# Substitutions in an antibody Fv against a protease inhibitor I9 family protein

Target, from Kytococcus sedentarius: MQTYIVMLRAPESLSETGGRQSEEGRAAVRAQVEAKAAELEAQGIEVTRTYPALGGLAARLTPERADEISKDPDVLSVSEDQVVSIPEPPTSSPT

Starting Fv: VH: EVQLVQSGAEVKKPGESLKISCKASGYDVEILLLGWVRQMPGKGLEWMGIILPFKPITRYSPSFQGQVTISADKSISTAYLQWSSLKASDTAMYYCARRDVYERNMRYWGQGTLVTVSS VL: DIQMTQSPSSLSASVGDRVTITCQASQDINNRLNWYQQKPGKAPKLLIYDASTLATGVPSRFSGSGSGTDFTLTISSLQPEDIATYYCQQRSQPTRLTFGQGTKVEIK

This is the structural model for those sequences.
Amino acid sequence: MQTYIVMLRAPESLSETGGRQSEEGRAAVRAQVEAKAAELEAQGIEVTRTYPALGGLAARLTPERADEISKDPDVLSVSEDQVVSIPEPPTSSPT
Amino acid sequence: EVQLVQSGAEVKKPGESLKISCKASGYDVEILLLGWVRQMPGKGLEWMGIILPFKPITRYSPSFQGQVTISADKSISTAYLQWSSLKASDTAMYYCARRDVYERNMRYWGQGTLVTVSS
Amino acid sequence: DIQMTQSPSSLSASVGDRVTITCQASQDINNRLNWYQQKPGKAPKLLIYDASTLATGVPSRFSGSGSGTDFTLTISSLQPEDIATYYCQQRSQPTRLTFGQGTKVEIK
Repeated sequence: MQTYIVMLRAPESLSETGGRQSEEGRAAVRAQVEAKAAELEAQGIEVTRTYPALGGLAARLTPERADEISKDPDVLSVSEDQVVSIPEPPTSSPT
Repeated sequence: EVQLVQSGAEVKKPGESLKISCKASGYDVEILLLGWVRQMPGKGLEWMGIILPFKPITRYSPSFQGQVTISADKSISTAYLQWSSLKASDTAMYYCARRDVYERNMRYWGQGTLVTVSS
Repeated sequence: DIQMTQSPSSLSASVGDRVTITCQASQDINNRLNWYQQKPGKAPKLLIYDASTLATGVPSRFSGSGSGTDFTLTISSLQPEDIATYYCQQRSQPTRLTFGQGTKVEIK
């Protein structure tokens, strides 16, 4: 289990609501994010945080679940949260 | 504001079926996560399961899997908890609760439905 | 499943006293811990979510702290209307939520 950032594709209604910067557009993105968060939680996935202004969320996933979610047509990207743990290469293979 | 109104108290005999309801006002079934909680007399709170009516998705706590049925009728904004054959040990208060999607908690609660199962 | 253990099971305190209730999770749940108040004959009411965030409309005398496995609910100055049973609840497993057994708070 690691934390992944899930970014959603913009909802189609944005063109009808004046884009992401309008209040209607911001509300549509918030609703989409929270609906996806609820869906993932109903599947047993821990959603650690939502980013309604950015159209994303953070969730605790296995790599297998992250791959499944990346195939969702509403999902733009799934990326592992930052890892900053290797300043130097090891002198031997890590396996 | 979300309000949850549950069906009234029930007095039943062992072996009878029962379906209790939880009607939401201001409810949007597409994003509403709704759960059921049991409280046996003098005891604490026990999570029974959740439903997301829009998909639908239903998940049960292991203790309640196969013991009850959680369902919803999205057209009337109502969730249900159902037994095919009641036992005396089903005597309890039953609450419906809606999870607040933004706060990740059980913010909205129904008033409770008392179910009494006795010979 | 994640077990939640509250301490004490019950307590009595005087109006104005500082009251502390603890909750321990059987595994690391980070900050995914909620606190509820239940008065006799009433549905539970959310007090605190995500360990330390006060729910809207809850008096500031209530506070929460902790992370990982050990959590604390504090009432800085107990009031008569705070007579209730208090429950912690983890949300780290969103389809397998669990509550602590409850802490009953009474006035001496």

The site centred on a target helix, where small A35, A38 and A42 lay among acidic E34, E39 and E41, and continued through G44 and E46 to the strand at T48. The starting Fv covered the alanines with aliphatic side chains and met several glutamates with lysine or arginine.

Binder residues carry H: (heavy) or L: (light), and target residues have no prefix. Numbering is sequential along each chain. All structures and binding effects here were computed, not measured. Each round began from the template, the best design up to then.

## Round 1: H:I31H, L:S92K

H:I31 rested on A35, and L:S92 grazed E46. With both substitutions, predicted affinity roughly matched that of the template, which was retained. H:H31 still met A35 and L:K92 formed a salt bridge with E46, but the new charge pair brought no evident net benefit.

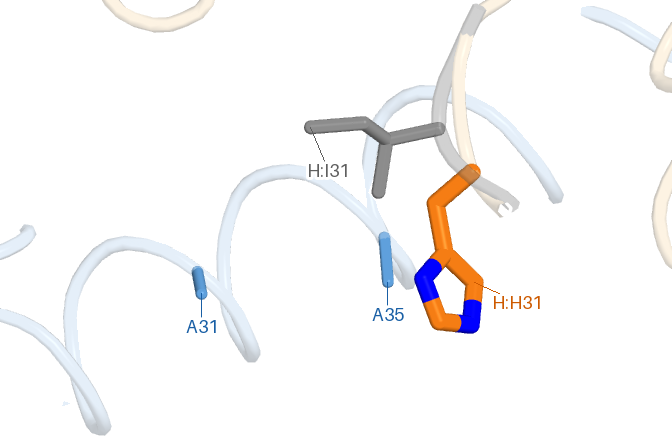
H:I31H near A31 and A35, with the old side chain gray, the new one orange and target residues blue. Throughout, dashed lines are the polar contacts of just the one model drawn; the text counts only contacts that most of the models share.

## Round 2: H:R99H, H:Y102F

In CDR-H3, H:R99 formed a salt bridge with E41 and H:Y102 lay against E34. The computed verdict was a greatly improved binder, and both substitutions entered the template.

H:H99 made no steady contact, while H:F102 nestled against R30, E34, T50 and P52. The salt bridges shifted: H:R104 released E41, L:R91 took it up, and H:R98 paired with E34. Losing the hydroxyl may have let the ring settle more snugly, though neither substitution was tested alone.

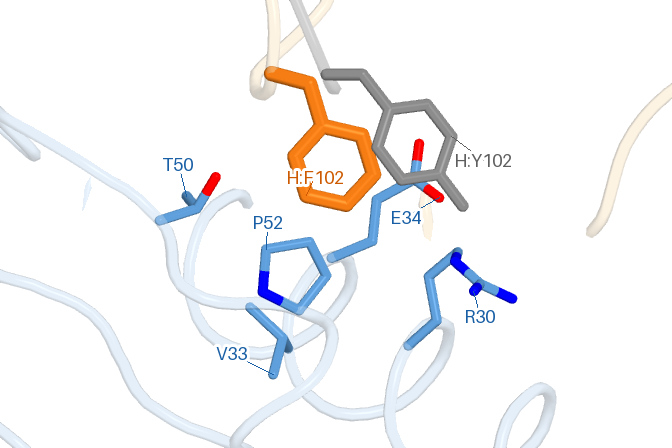
H:Y102F with R30, V33, E34, T50 and P52.

## Round 3: H:L33Y, H:I57M

H:L33 covered A38 and A42, and H:I57 touched A42 and Q43. The pair amounted to a large downgrade in predicted binding. The Fv could no longer be placed reliably, perhaps because tyrosine was too bulky so close to the helix.

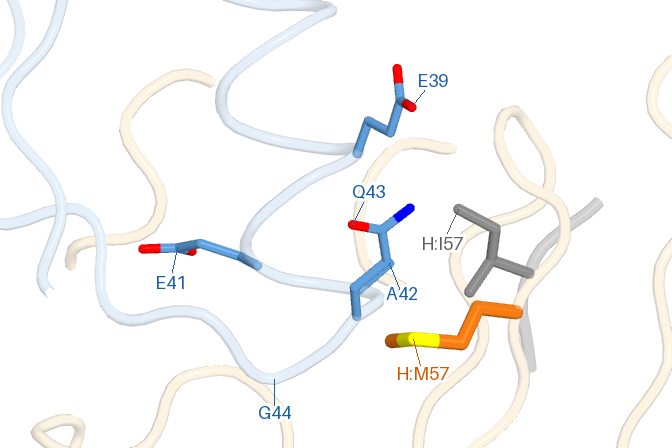
H:I57M overlaid on the template's pose, near A42 and Q43.

## Round 4: H:I31M, H:R98Q, L:S92R, L:P94L

H:I31 touched E34 and A35, H:R98 paired with E34, L:S92 grazed E46, and L:P94 lay across E41, G44, I45 and E46. In the modelling, these substitutions appeared to compromise binding severely.

H:M31 and L:R92 kept their predecessors' contacts, but H:Q98 lost E34 and L:L94 retained only E41. The missing charge and a poorer loop fit were both plausible causes.

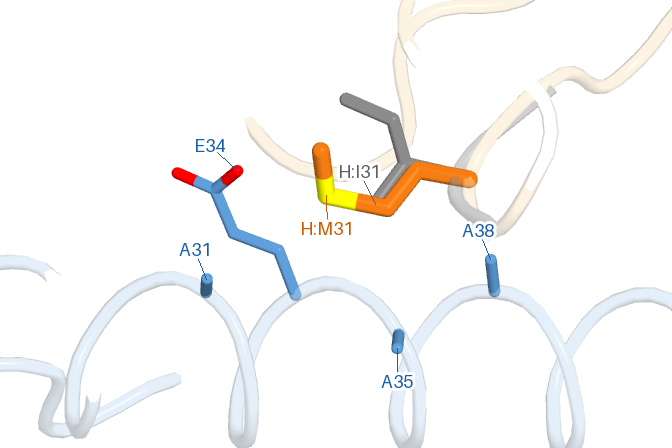
H:I31M with A31, E34, A35 and A38.

## Round 5: H:L33Y, L:R91I

H:L33 sat on A38 and A42, while L:R91 paired with E41. The variant's expected affinity was far below the template's, and no dependable binding arrangement emerged. Tyrosine at H:33 was again a suspect, but so was removing a positive charge near an acidic surface.

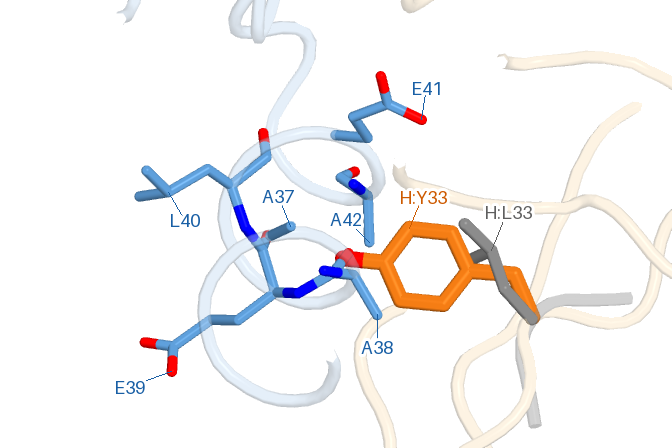
H:L33Y overlaid on the template's pose, facing A38 and A42.

## Round 6: H:L52Y, H:K55R, H:F102W, L:P94V

H:L52 covered A38, E39 and A42, and H:K55 paired with E39. H:F102 occupied the patch around P52, and L:P94 met E41 and the G44 loop. With these substitutions, predicted affinity decreased sharply. The complex was too uncertain to interpret, though the larger heavy-chain residues may have crowded it.

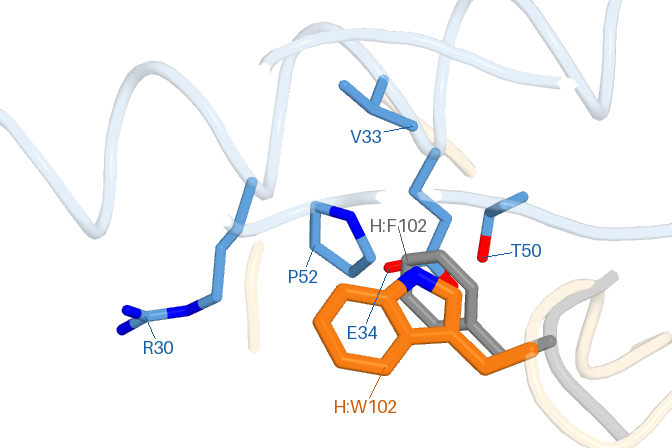
H:F102W with R30, V33, E34, T50 and P52.

## Round 7: H:V101A, L:R91N

H:V101 touched E34, A37 and A38, and L:R91 bridged to E41. The modelled verdict was a badly impaired binder.

H:A101 met A38 and E41, and L:N91 had no stable partner. H:R98 lost E34, while H:R104 traded its hydrogen bond to the T48 backbone for a salt bridge with E41. The smaller side chains probably let CDR-H3 shift unfavorably.

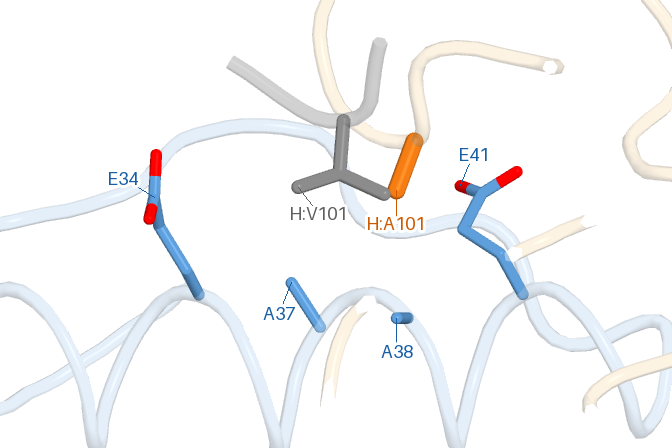
H:V101A with E34, A37, A38 and E41.

## Round 8: H:E30A, H:K55F, H:I57M, L:R91F

H:E30 brushed A35 and H:I57 lay on A42 and Q43, while H:K55 and L:R91 paired with E39 and E41 respectively. This set was a steep downgrade in computed binding and left the Fv's position unresolved. Facing glutamates with nonpolar rings instead of cations was a likely cost.

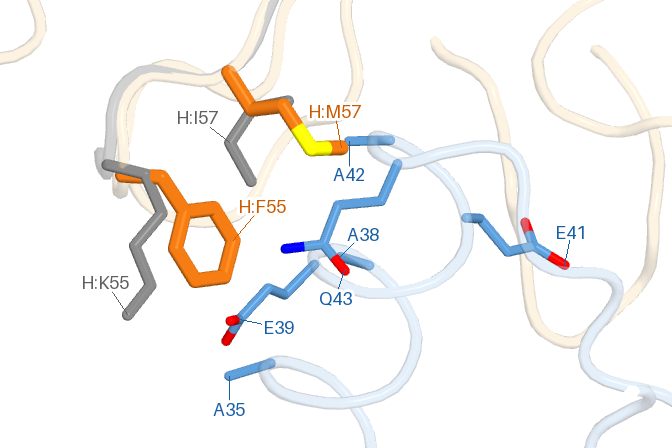
H:K55F and H:I57M overlaid on the template's pose, near E39, A42 and Q43.

## Round 9: H:R98S, L:P94N

H:R98 bridged to E34, and L:P94 fitted against E41 and the G44 loop. According to the prediction, the substitutions greatly weakened binding. No trustworthy complex resulted. Both positions had also changed in round 4, suggesting that at least one was sensitive.

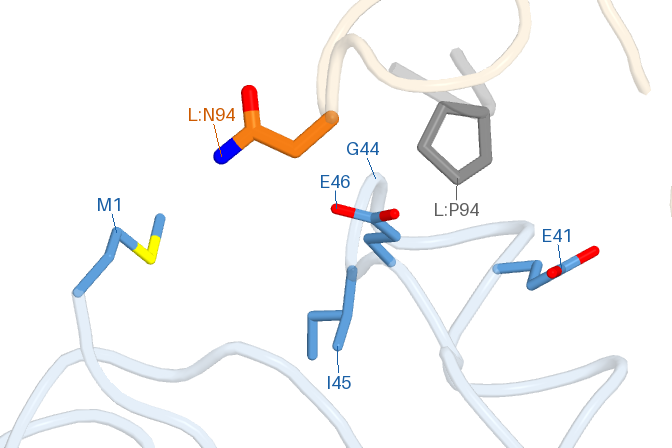
L:P94N overlaid on the template's pose, near E41, G44, I45 and E46.

## Round 10: H:R104I, L:R32S

H:R104 hydrogen-bonded to the T48 backbone, while L:R32 paired with E46 and touched T48. Against the template, modelled affinity seemed far lower, with no clear docking position. Isoleucine cannot donate a side-chain hydrogen bond and serine cannot form a salt bridge, so this edge of the site probably lost its anchors.

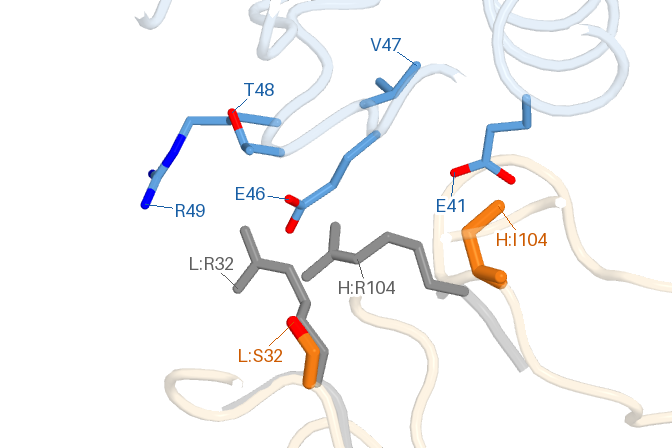
H:R104I and L:R32S overlaid on the template's pose, near E46 and T48.

## Round 11: H:K55T, H:I57L

In CDR-H2, H:K55 bridged to E39 and H:I57 rested on A42 and Q43. In this variant, predicted affinity dropped steeply, and the contacts could not be assigned. Short, neutral threonine presumably could not stand in for lysine, although leucine's different branching may also have mattered.

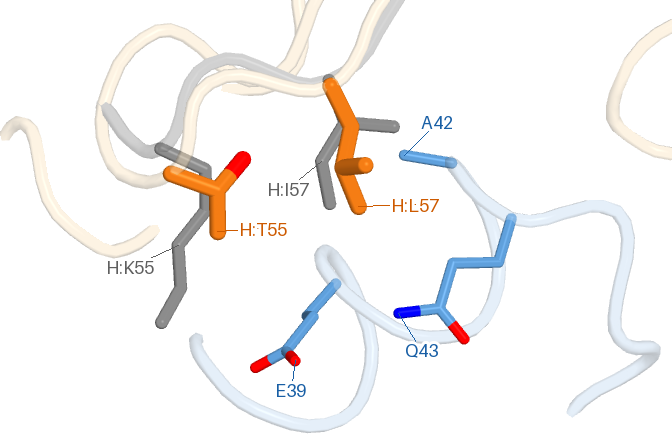
H:K55T and H:I57L with E39, A42 and Q43.

## Round 12: H:K55N, H:I57L

Here asparagine replaced the lysine facing E39, and leucine again replaced the isoleucine on A42 and Q43. The predicted verdict was a much poorer binder, again without a reliable placement. Neither neutral residue could preserve the salt bridge, but the shared H:I57L remained an alternative explanation.

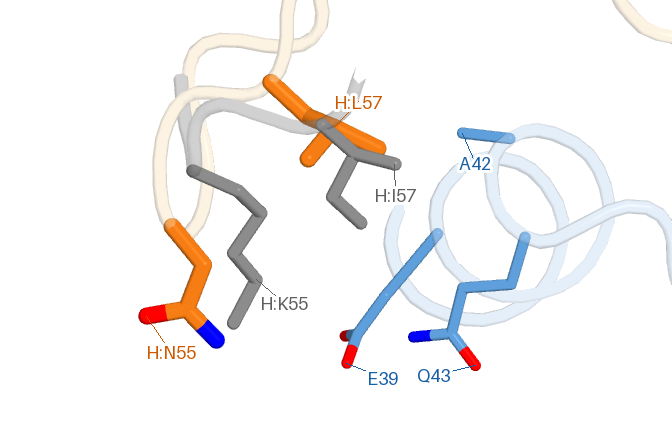
H:K55N and H:I57L with E39, A42 and Q43.

## Round 13: H:F102L, L:T95W

H:F102 lay against R30, E34, T50 and P52, and L:T95 against A42 and G44. The pair represented a major downgrade in expected binding and yielded no credible geometry. Leucine may have underfilled the ring's patch, or tryptophan may have been too large beside G44.

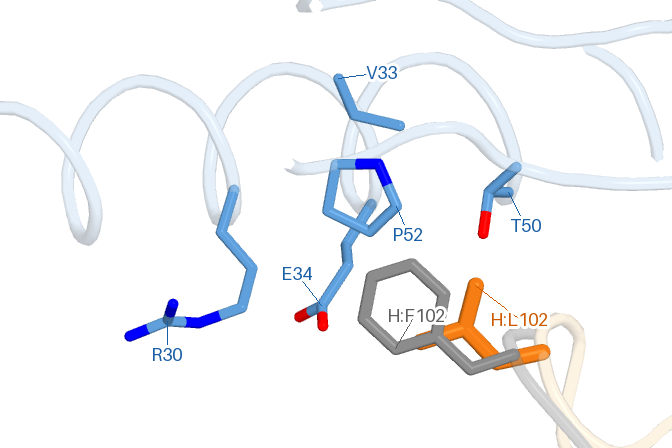
H:F102L with R30, V33, E34, T50 and P52.

## Round 14: H:I31H, H:H99W, L:P94A, L:T95S

H:I31 touched E34 and A35, while H:H99 had no steady partner. L:P94 met E41 and the G44 loop, and L:T95 met A42 and G44. In the calculations, the set appeared to boost binding, and all four substitutions joined the template.

H:H31 added a hydrogen bond to E34, and the L:A94 backbone made one to E41. H:W99 only brushed E41, as L:S95 did G44. H:R59 gained contact with Q43 and G44, including a hydrogen bond to the Q43 backbone, while L:R91 lost its salt bridge. Smaller CDR-L3 residues may have let the Fv reseat. H:I31H had been part of the neutral round 1, so it could not simply be credited.

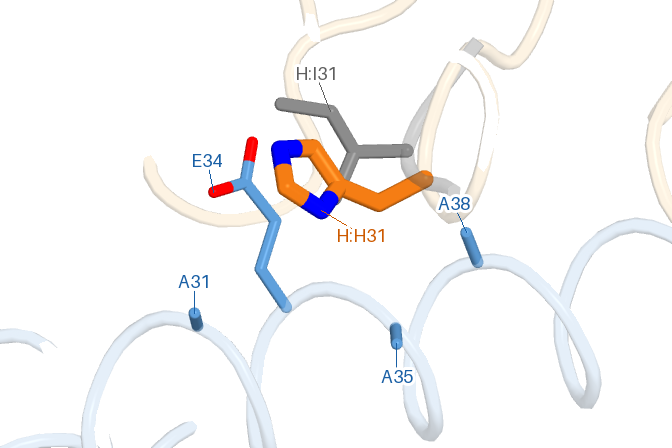
H:I31H with A31, E34, A35 and A38.

## Round 15: H:R104Y, L:Q93I

H:R104 bonded to the T48 backbone, and L:Q93 leaned on E46. The variant's computed affinity was lower than the template's. H:Y104 merely skimmed E41 and V47 through T50, while L:I93 contacted G44 and E46. The added packing probably did not repay the lost hydrogen bond.

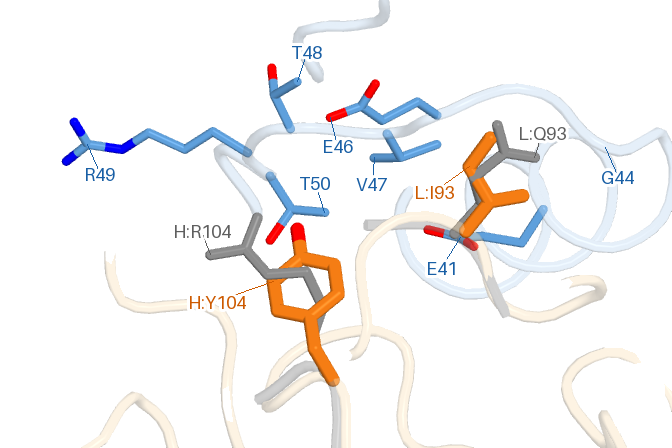
H:R104Y and L:Q93I near E41, G44, E46 and T48.

## Round 16: H:R98K, L:S92V

H:R98 formed a salt bridge with E34, and L:S92 grazed E46. With these substitutions, predicted affinity increased, and both were carried forward.

H:K98 only grazed E34, and L:V92 remained marginal at E46. Elsewhere, H:H31 gained packing on A31 and a hydrogen bond to its backbone. The substituted residues' own contacts did not explain the gain, but the E34 salt bridge was evidently dispensable here.

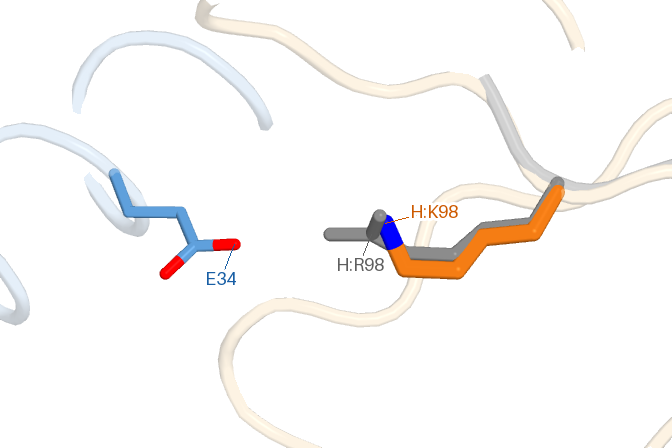
H:R98K beside E34.

## Round 17: H:L33M, L:S95A

H:L33 covered A38 and A42, and L:S95 lightly touched E41 and G44. The modelled verdict was an impaired binder. H:M33 additionally reached E41, which gained a hydrogen bond from H:W99 but lost the one from the L:A94 backbone. That exchange may have been unfavorable.

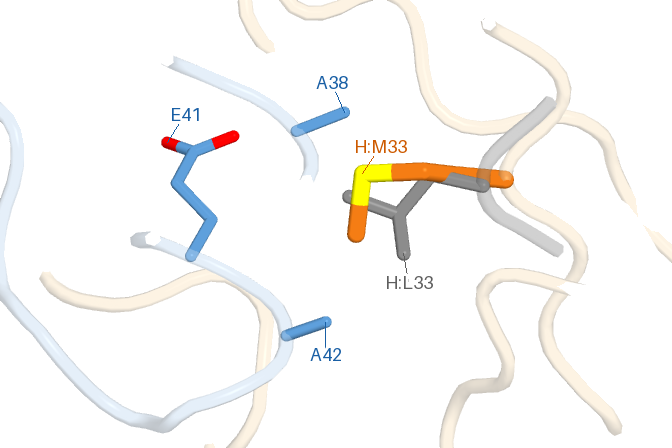
H:L33M with A38, E41 and A42.

## Round 18: H:Y27F, H:K55L, H:I57T, H:F102N

H:Y27 hydrogen-bonded to E34, H:K55 paired with E39, H:I57 touched A42 and Q43, and H:F102 filled the patch around P52. Together the substitutions were a large downgrade in predicted binding.

H:F27 lost E34, H:L55 touched E39 without a salt bridge, and H:T57 kept the same partners. H:N102 hydrogen-bonded to E34 and T50 but gave up R30 and P52. The new polar contacts apparently could not offset the combined losses.

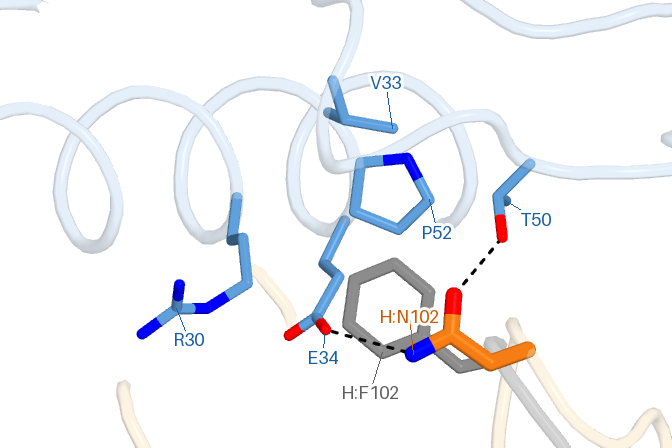
H:F102N with R30, V33, E34, T50 and P52.

## What this target wants from a binder

The best design came from round 16 and was predicted to bind far better than the start. It carried H:I31H, H:R98K, H:R99W, H:Y102F, L:S92V, L:P94A and L:T95S.

Final Fv: VH: EVQLVQSGAEVKKPGESLKISCKASGYDVEHLLLGWVRQMPGKGLEWMGIILPFKPITRYSPSFQGQVTISADKSISTAYLQWSSLKASDTAMYYCAKWDVFERNMRYWGQGTLVTVSS VL: DIQMTQSPSSLSASVGDRVTITCQASQDINNRLNWYQQKPGKAPKLLIYDASTLATGVPSRFSGSGSGTDFTLTISSLQPEDIATYYCQQRVQASRLTFGQGTKVEIK

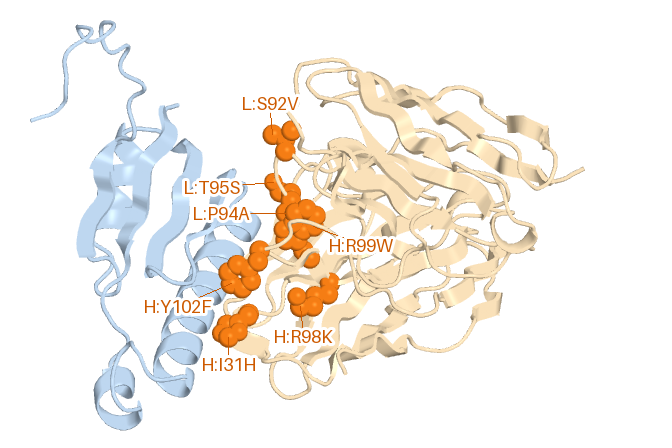
The final complex, with the target pale blue, the binder pale orange and side chains that differ from the start as orange spheres.

Substitutions always came in groups, so preferences at single positions remained inferences. The predictions favored medium-sized aliphatic residues over the helix alanines, namely H:L33, H:L52, H:I57 and H:V101, and phenylalanine at H:102 against R30, E34, T50 and P52.

Around that core they favored charged and hydrogen-bonding partners: H:K55 for E39, L:R32 for E46, H:Y27 for E34, and H:H31, H:R59, L:Q93 and H:R104 for the backbones of A31, Q43, G44 and T48 respectively. Small L:A94 and L:S95 suited the region by E41 and G44. Positive residues at H:98 and L:91 were also favored even though their salt bridges did not persist, possibly because the site was so acidic.

The predictions disfavored variants with tyrosine or methionine at H:33, with tryptophan, leucine or asparagine at H:102, or with leucine, valine or asparagine at L:94. The same held for every variant that removed the charge at H:55, H:98, H:104, L:32 or L:91. Overall, they favored a snug nonpolar centre with a basic rim, and an extra contact was no guarantee of a better design.